# Reading an antibody interface on a cotton phosphotransfer protein

A lone tryptophan sits on a helix of the histidine-containing phosphotransfer protein from Gossypium, next to an aspartate and a turn away from a pair of leucines. Our binder, an antibody Fv, is modelled against this patch. All structures and outcomes here are computed predictions and may not reflect real binding.

The target: MVGRTEHFVQLINSYCLDVESILAQLASSFDLPEVDFSKLAALAAEVTERSSRIGAEHVRLACVDLMRACEQMQKQKFLLALDWTKTEFTQTQNKLQVLVQMERRIMRLEAKQKI

The starting Fv: VH: QVQLQQSDAELVKPGASVKISCKASGYNFTLFDMHWAKQKPEQGLEWIGYINIYNDKPKYNEKFKGKATLTADKSSSTAYMQLNSLTSEDSAVYFCKRGYLGHWGQGTTLTVSS VL: DIQMTQSPASLSVSVGETVTITCRASENIYEGLAWYQQKQGKSPQLLVYAASKLLDGVPSRFSGSGSGTQYSLKINSLQSEDFGSYYCQHLGTSPRTFGGGTRLEIK

In silico complex, binder last:
Amino acid sequence: MVGRTEHFVQLINSYCLDVESILAQLASSFDLPEVDFSKLAALAAEVTERSSRIGAEHVRLACVDLMRACEQMQKQKFLLALDWTKTEFTQTQNKLQVLVQMERRIMRLEAKQKI
Amino acid sequence: QVQLQQSDAELVKPGASVKISCKASGYNFTLFDMHWAKQKPEQGLEWIGYINIYNDKPKYNEKFKGKATLTADKSSSTAYMQLNSLTSEDSAVYFCKRGYLGHWGQGTTLTVSS
Amino acid sequence: DIQMTQSPASLSVSVGETVTITCRASENIYEGLAWYQQKQGKSPQLLVYAASKLLDGVPSRFSGSGSGTQYSLKINSLQSEDFGSYYCQHLGTSPRTFGGGTRLEIK
Repeated sequence: MVGRTEHFVQLINSYCLDVESILAQLASSFDLPEVDFSKLAALAAEVTERSSRIGAEHVRLACVDLMRACEQMQKQKFLLALDWTKTEFTQTQNKLQVLVQMERRIMRLEAKQKI
Repeated sequence: QVQLQQSDAELVKPGASVKISCKASGYNFTLFDMHWAKQKPEQGLEWIGYINIYNDKPKYNEKFKGKATLTADKSSSTAYMQLNSLTSEDSAVYFCKRGYLGHWGQGTTLTVSS
Repeated sequence: DIQMTQSPASLSVSVGETVTITCRASENIYEGLAWYQQKQGKSPQLLVYAASKLLDGVPSRFSGSGSGTQYSLKINSLQSEDFGSYYCQHLGTSPRTFGGGTRLEIK
């Protein structure tokens, strides 16, 4: 069904855009003179939840280290965990884009058959 | 695959300026900061600074403020470092590096000779 | 500025020996330390991050340890491809300085 395939592609694209934005917010918030680890933990938890919903387990697990660094209030550990989370997200994003390309081919083939 | 391709070696005269480029591919360019380092022969590595690609805000090692200017062009996925008022002390290999854990460029050799 | 004191500056050793390289930070860096290997004429390559976490693909004869201000890179049963230069770098407050380096040479 084209509608269900379009919703799947939309969910994947929304996930990728939202996580990119949150990771940028994490980096920007950290560069302030006073680091608000409560805010950073809330942003990391948001990435965790979104990643759980789509089955992005590697990203979810990387965010556990981010939240732990926030609990410990350790800047150096946070920077490394953030870099690791971005790395895992990059790998996941590449895999998800392959799925999006496959689903778009299916939508085009189904649309041709209707005409 | 992640790749950082730096511009070719430069031979310049004292007092000139040079702009070294670092073209990124294989990932979302805005997601990671771009770091720069200097290596003189047999003297080890010095951290110059980084630029936050997302918001275009650089941070510098105080030693390199006024010497280096870090910029980026999102549309071409390219980071730049300009070095001003060159002296023989600026002769070195310069590297770009993605983030803290990421890939290094191949290096750009700068030779400043009278 | 956080000062990174790396020792030794150079070391002449034989294949099969065990080597320890140390970095001392002027203040606590909370395991925010990386170790790099650099072969002659090449870019540095990350070996160890977060003081003790080995990058995938790095041989298990390499290990990192330490906490607070004292950190070490250990190479067990040194191989011929391990000769080159080694650097530590702290990832704390700006500037994120490197250690002075250790040149590891064949005896």

Numbering runs sequentially along each chain. Binder residues are marked heavy or light, and all others belong to the target. Each design edits the current lead, initially the starting Fv, and is compared with it.

## CDR-H3 and the light chain beside it

Q: Is heavy N55L/Y100N/L101R predicted to bind worse than the current lead?

A: Yes, worse, and the model cannot place it confidently. In the lead, CDR-H3 residues heavy Tyr100 and Leu101 cover target Leu79, Leu80 and Trp84 between them, and their backbones hydrogen bond to Asp83. Heavy Asn55 in CDR-H2 only grazes Ser28. Polar replacements plausibly suit that greasy patch poorly, but no single edit can be blamed.

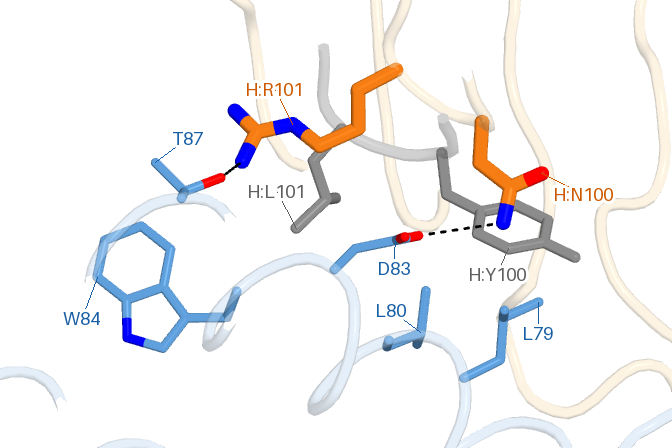
Heavy L101R and Y100N near target Leu79, Leu80, Asp83, Trp84 and Thr87, with old side chains gray, new ones orange and target residues blue. The close-ups each come from a single predicted structure, whose polar contacts are dashed; the text counts only contacts that most of the models share.

Q: In the model, does light G32V tighten or loosen the complex?

A: Neither; predicted binding is about the same. Light Gly32 in CDR-L1 barely reaches target Gln76 and Leu80, while valine packs against both and Lys77. Light Tyr49 also meets Trp84, and light Lys53 pairs with Asp65. Why these extra contacts bring no gain is unclear, and the lead stands.

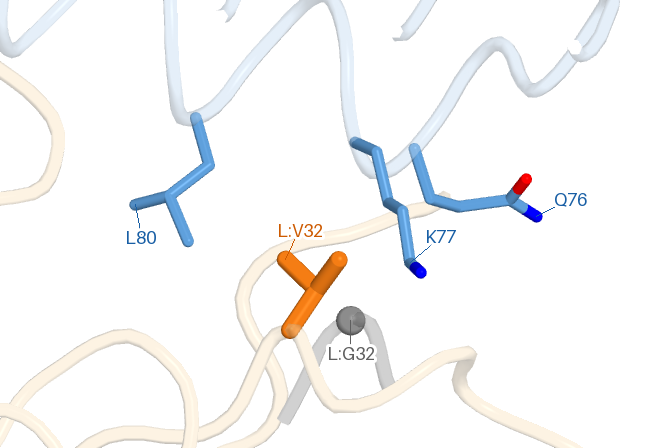
Light G32V beside target Gln76, Lys77 and Leu80.

Q: How would you describe the impact of heavy Y100L with light Y30D/G92Y?

A: Positive, the model predicts, and this becomes the current lead. Heavy Leu100 keeps the backbone bond to Asp83. In CDR-L1, light Asp30 trades tyrosine's packing on Gln76 for a salt bridge to Lys77, while light Tyr92 in CDR-L3 covers Gln76, which glycine hardly reached. Light Lys53 also pairs with Asp65, and light Leu55 meets Trp84. The credit belongs to the edits as a set.

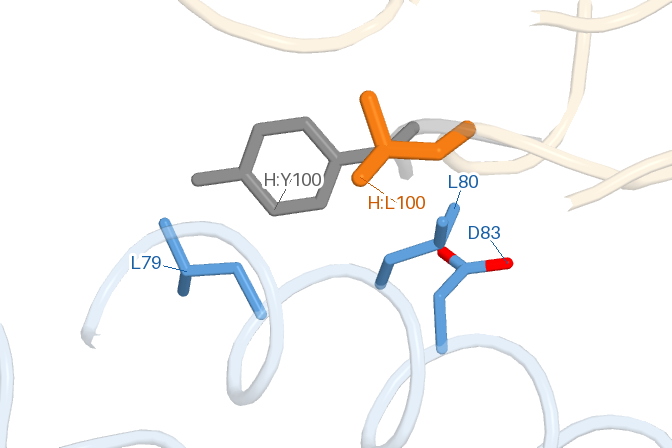
Heavy Y100L beside target Leu79, Leu80 and Asp83.

Q: Does heavy G99T bring stronger predicted binding than the current lead?

A: No, it is predicted to be far weaker, with no reliable pose. Heavy Gly99 just brushes Asp83, directly before the CDR-H3 residues whose backbones bond to it. A branched side chain may lack room here, or disfavor a loop shape that glycine allows.

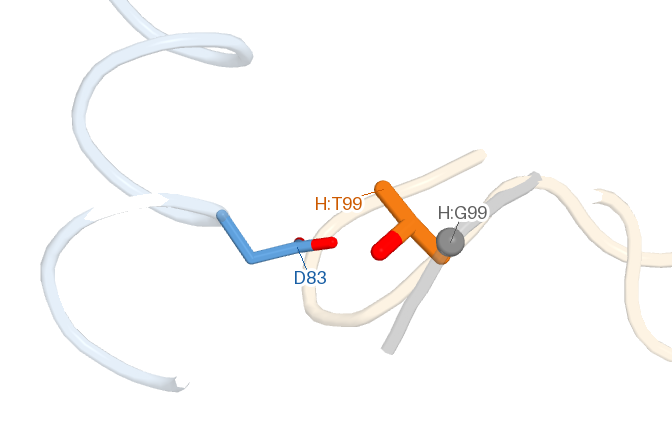
Heavy G99T, laid onto the earlier design's pose, beside target Asp83.

## CDR-H1 and CDR-L1

Q: What is the call on heavy F32Y: keep, cut or indifferent?

A: Cut; predicted binding worsens. Either ring at this CDR-H1 position packs on Lys86, but with the added hydroxyl the pose shifts. Heavy Asn28 and Leu31 gain contacts, while heavy Leu100 loses Asp83 and heavy Leu101 loses Leu80. The CDR-H3 losses appear to outweigh the CDR-H1 gains.

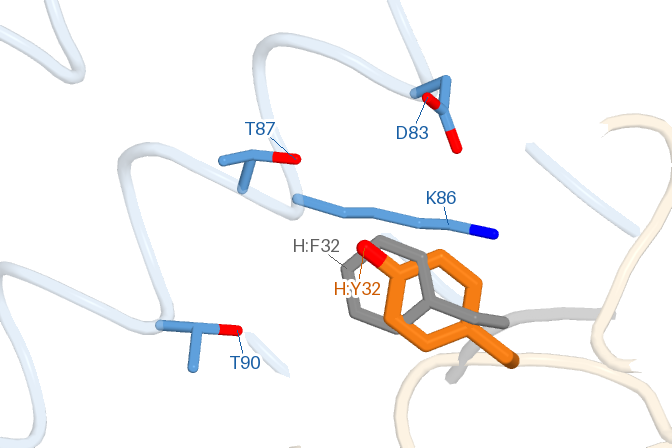
Heavy F32Y among target Asp83, Lys86, Thr87 and Thr90.

Q: The claim is that heavy N28T makes a better binder. Agree or disagree?

A: Agree, it is predicted to bind better and becomes the current lead. Heavy Asn28 in CDR-H1 only skims Glu20 in the preceding lead, whereas threonine hydrogen bonds to it and packs against it. A hydroxyl and a methyl on one short side chain probably serve both purposes.

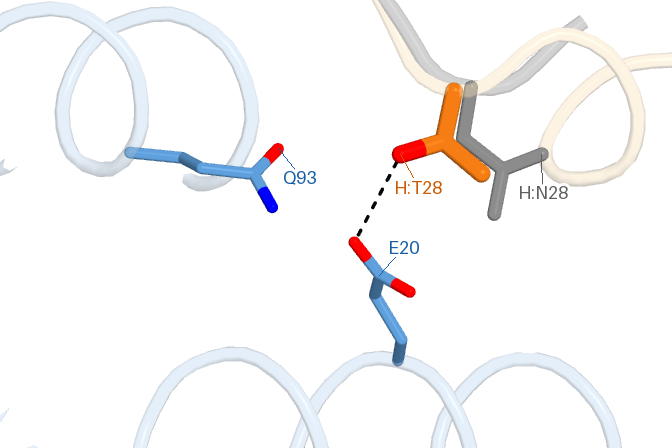
Heavy N28T near target Glu20 and Gln93.

Q: Is light G32V, revisited on this lead, predicted to bind worse?

A: No, better, so it joins the current lead. Glycine barely reaches Leu80, and valine again packs on Gln76, Lys77 and Leu80, offering a nonpolar surface to the leucine and the stems of its polar neighbors. The same edit was neutral earlier, so its value seems to depend on context, perhaps the changes at nearby light positions 30 and 92.

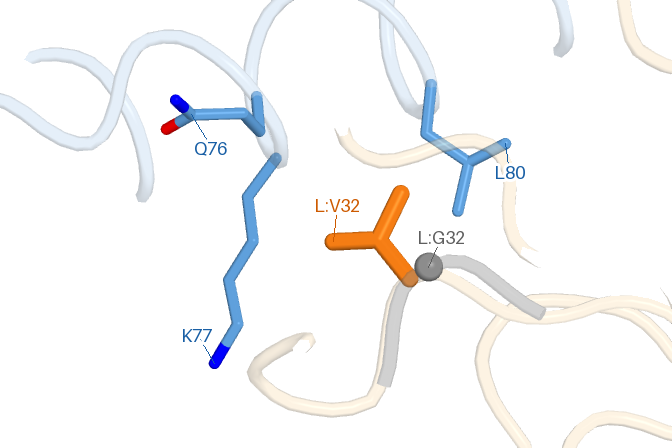
Light G32V against target Gln76, Lys77 and Leu80.

## Around the target's Lys77 and Asp83

Q: Does heavy L100K tighten or loosen the modelled complex?

A: Neither; predicted binding holds level, and leucine stays. Both residues pack on Leu79, Leu80 and Asp83 and make the backbone bond to Asp83. Lysine's hydrocarbon stem can apparently stand in for leucine, and its charge forms no salt bridge.

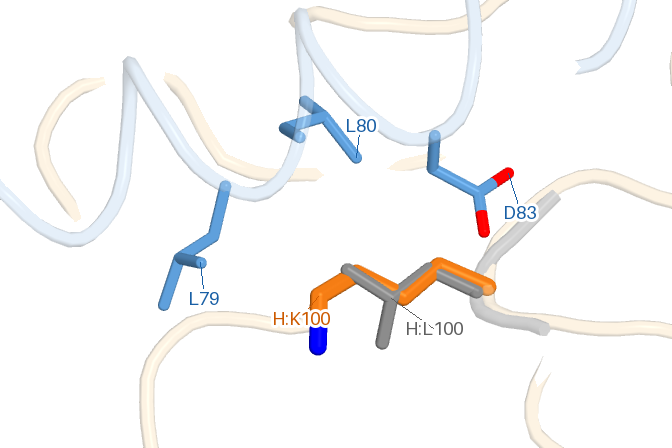
Heavy L100K beside target Leu79, Leu80 and Asp83.

Q: What impact does light D30M have on binding?

A: Negligible, the model suggests, so the lead stands. Methionine gives up the salt bridge to Lys77 and only brushes it and Gln74. Neighboring light Glu31 takes over the pairing, which may cushion the loss.

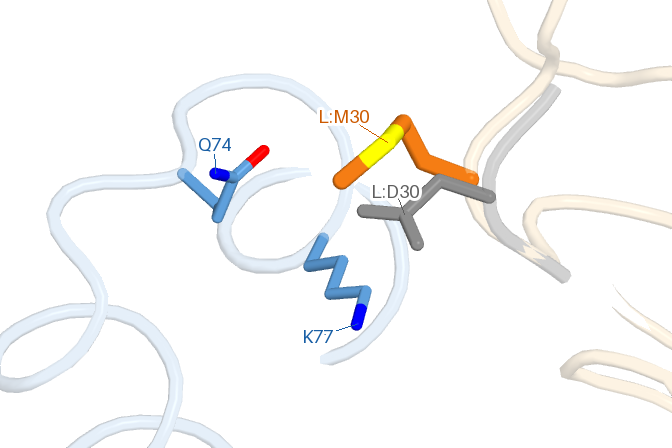
Light D30M near target Gln74 and Lys77.

Q: Is heavy G99D expected to bind more strongly than the current lead?

A: No, predicted binding weakens. Unlike glycine, aspartate forms a salt bridge to Lys86, but it also presses a negative charge against Asp83. Heavy Leu31 gains Phe89, and light Val32 loses Lys77. Repulsion may contribute, though neutral threonine also fared badly, which points to a need for glycine's small size or flexibility.

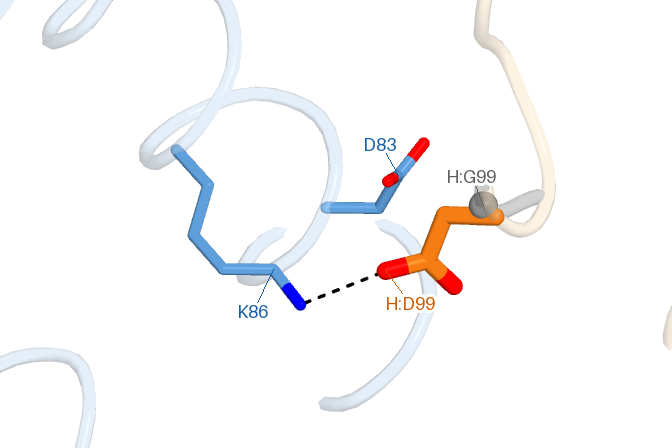
Heavy G99D near target Asp83 and Lys86.

Q: Keep, cut or indifferent on light D30T?

A: Indifferent; predicted binding is flat, and aspartate stays. Threonine makes only glancing contact with Gln74 and Lys77. As with methionine, light Glu31 picks up the lost salt bridge.

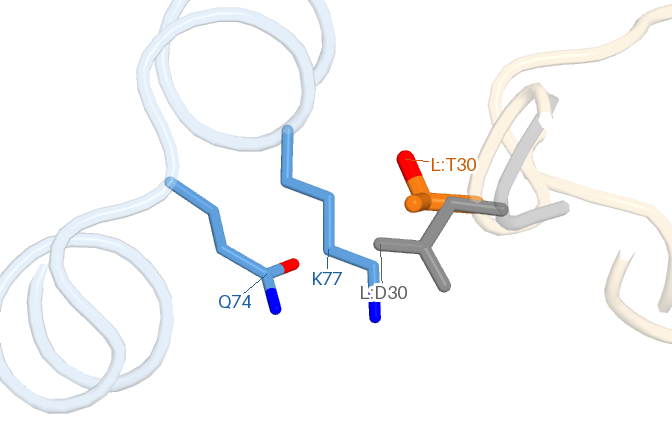
Light D30T near target Gln74 and Lys77.

## The rim, from Glu20 to Gln74

Q: Heavy T28N with light L55K/Y92L makes a better binder: agree or disagree?

A: Disagree; it is predicted to bind worse. Heavy Asn28 keeps the hydrogen bond to Glu20 but loses the packing. Light Lys55 in CDR-L2 scarcely reaches Trp84, which leucine packed against. Light Leu92 still meets Gln76, but light Val32 loses Leu80. Thinner packing is a plausible cause, though the edits cannot be separated.

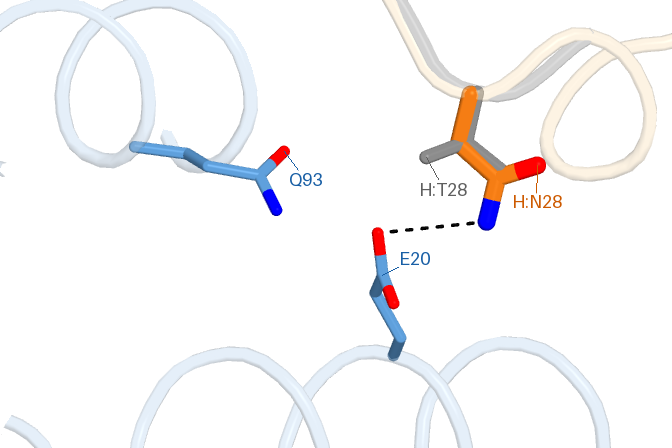
Heavy T28N near target Glu20 and Gln93.

Q: Is light D30N predicted to bind worse than the current lead?

A: No, they are comparable, and the lead is unchanged. Asparagine exchanges the Lys77 salt bridge for a hydrogen bond to Gln74, in a target loop. With methionine and threonine also tolerated, this position does not seem to need a charge.

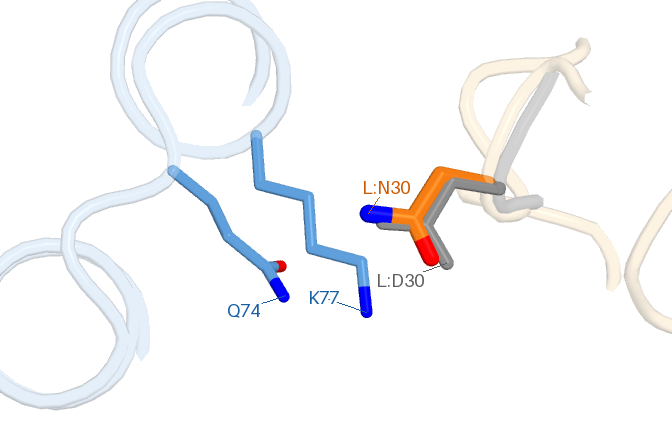
Light D30N near target Gln74 and Lys77.

## Packing along the tryptophan's helix

Q: In the model, does heavy L101I tighten or loosen the complex?

A: Neither, so leucine stays. Isoleucine gives up packing on Asp83 but retains the backbone bond to it, along with packing on Leu80 and Trp84. Those retained contacts are probably the ones that count.

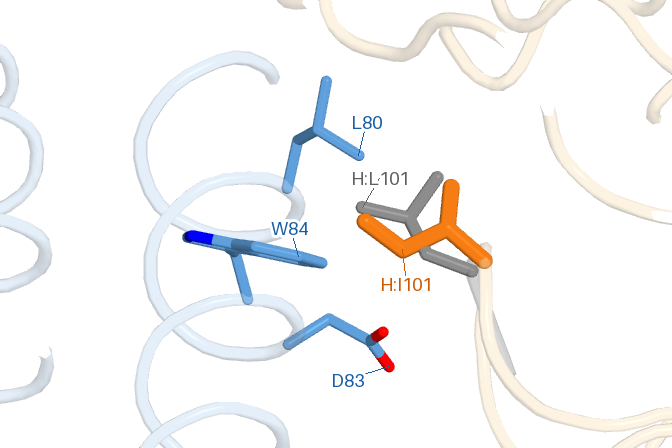
Heavy L101I beside target Leu80, Asp83 and Trp84.

Q: How would you describe the effect of heavy Y27I?

A: Negative, according to the prediction. Both residues pack on Thr90, and the variant even adds heavy Leu31 against Phe89 and a hydrogen bond from heavy Arg98 to Thr87. The contacts do not explain the decline; the ring may help shape CDR-H1.

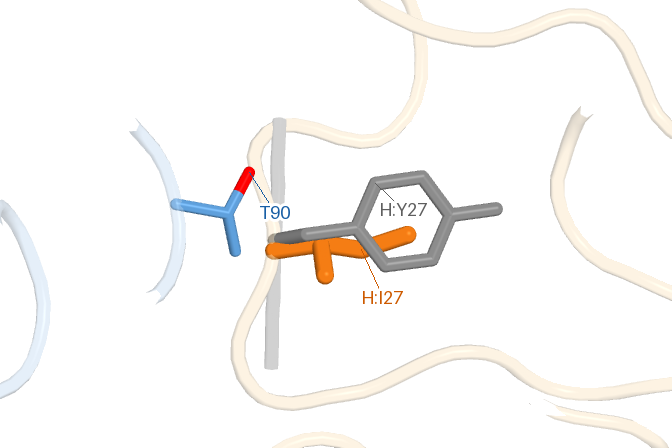
Heavy Y27I beside target Thr90.

Q: Does heavy L100Y with light L55V/Y92W strengthen predicted binding?

A: No, it weakens it. Heavy Tyr100 keeps its hold on Asp83 but loses leucine's packing on Leu79 and Leu80. The shorter light Val55 hardly reaches Trp84, while light Trp92 meets Gln76 as tyrosine did. Reduced hydrophobic cover may be responsible, with no one edit singled out.

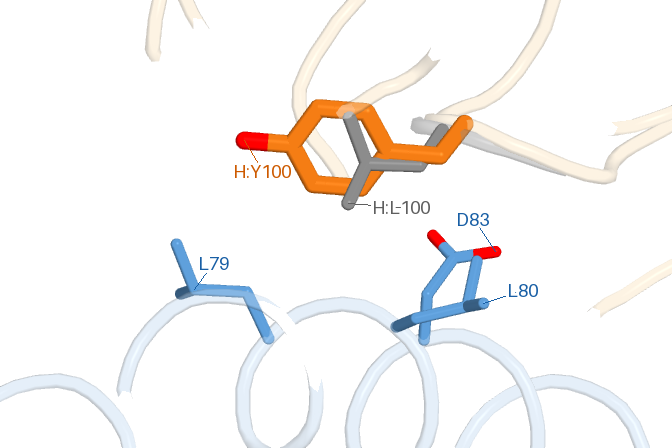
Heavy L100Y beside target Leu79, Leu80 and Asp83.

Q: Keep, cut or indifferent on heavy L100I with light V32T/Y92R?

A: Cut; predicted binding worsens. Heavy Ile100 preserves leucine's contacts, but the more polar light Thr32 retains only Gln76, and light Arg92 replaces packing on Gln76 with a backbone hydrogen bond. Heavy Tyr54 gains Ala24, while heavy Leu101 loses Leu80, light Asp30 stops packing on Lys77, and light Tyr49 loses its hydrogen bond to Trp84. The light edits are the likelier cause, though none is isolated.

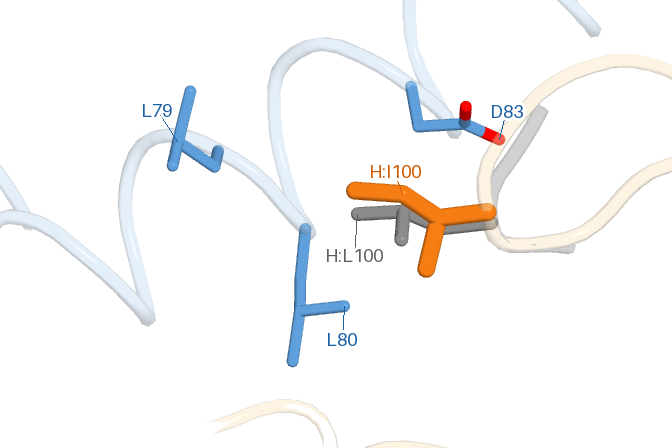
Heavy L100I beside target Leu79, Leu80 and Asp83.

## What the target wants

The best design carries heavy N28T/Y100L and light Y30D/G32V/G92Y. It is predicted to bind far better than the start, with a confidently modelled interface.

Its sequence: VH: QVQLQQSDAELVKPGASVKISCKASGYTFTLFDMHWAKQKPEQGLEWIGYINIYNDKPKYNEKFKGKATLTADKSSSTAYMQLNSLTSEDSAVYFCKRGLLGHWGQGTTLTVSS VL: DIQMTQSPASLSVSVGETVTITCRASENIDEVLAWYQQKQGKSPQLLVYAASKLLDGVPSRFSGSGSGTQYSLKINSLQSEDFGSYYCQHLYTSPRTFGGGTRLEIK

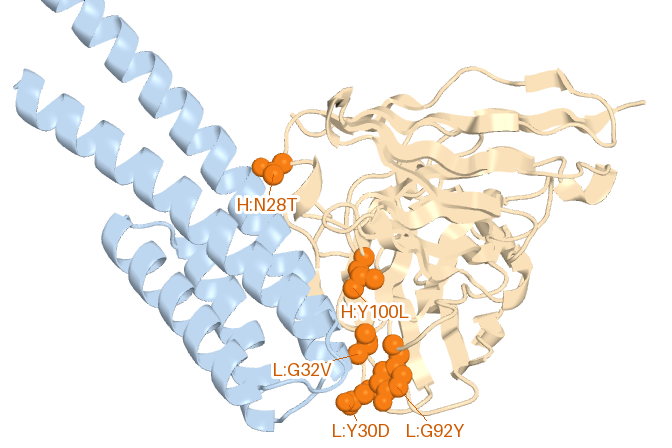
The whole final complex, with the target pale blue, the binder pale orange and side chains that differ from the start as orange spheres.

At the center, the predictions favor aliphatic packing on target Leu79, Leu80 and Trp84, with CDR-H3 backbone bonds to Asp83. Leucine or lysine serves at heavy 100, leucine or isoleucine at heavy 101, and glycine is preferred at heavy 99.

On the light side, they favor Val32 against Gln76, Lys77 and Leu80, in a setting where light Tyr92 covers Gln76, light Tyr49 and Leu55 meet Trp84, and light Lys53 pairs with Asp65. Light 30 is permissive. In CDR-H1, they favor heavy Thr28 at Glu20, heavy Tyr27 at Thr90 and heavy Phe32 at Lys86, which heavy Leu31 also holds.

The predictions argue against adding a side chain at heavy 99, putting a hydroxyl on heavy Phe32, removing the ring at heavy 27, and combining edits that thin the packing on Leu80 and Trp84. In these models, a new salt bridge or hydrogen bond is a poor trade for disturbing that core.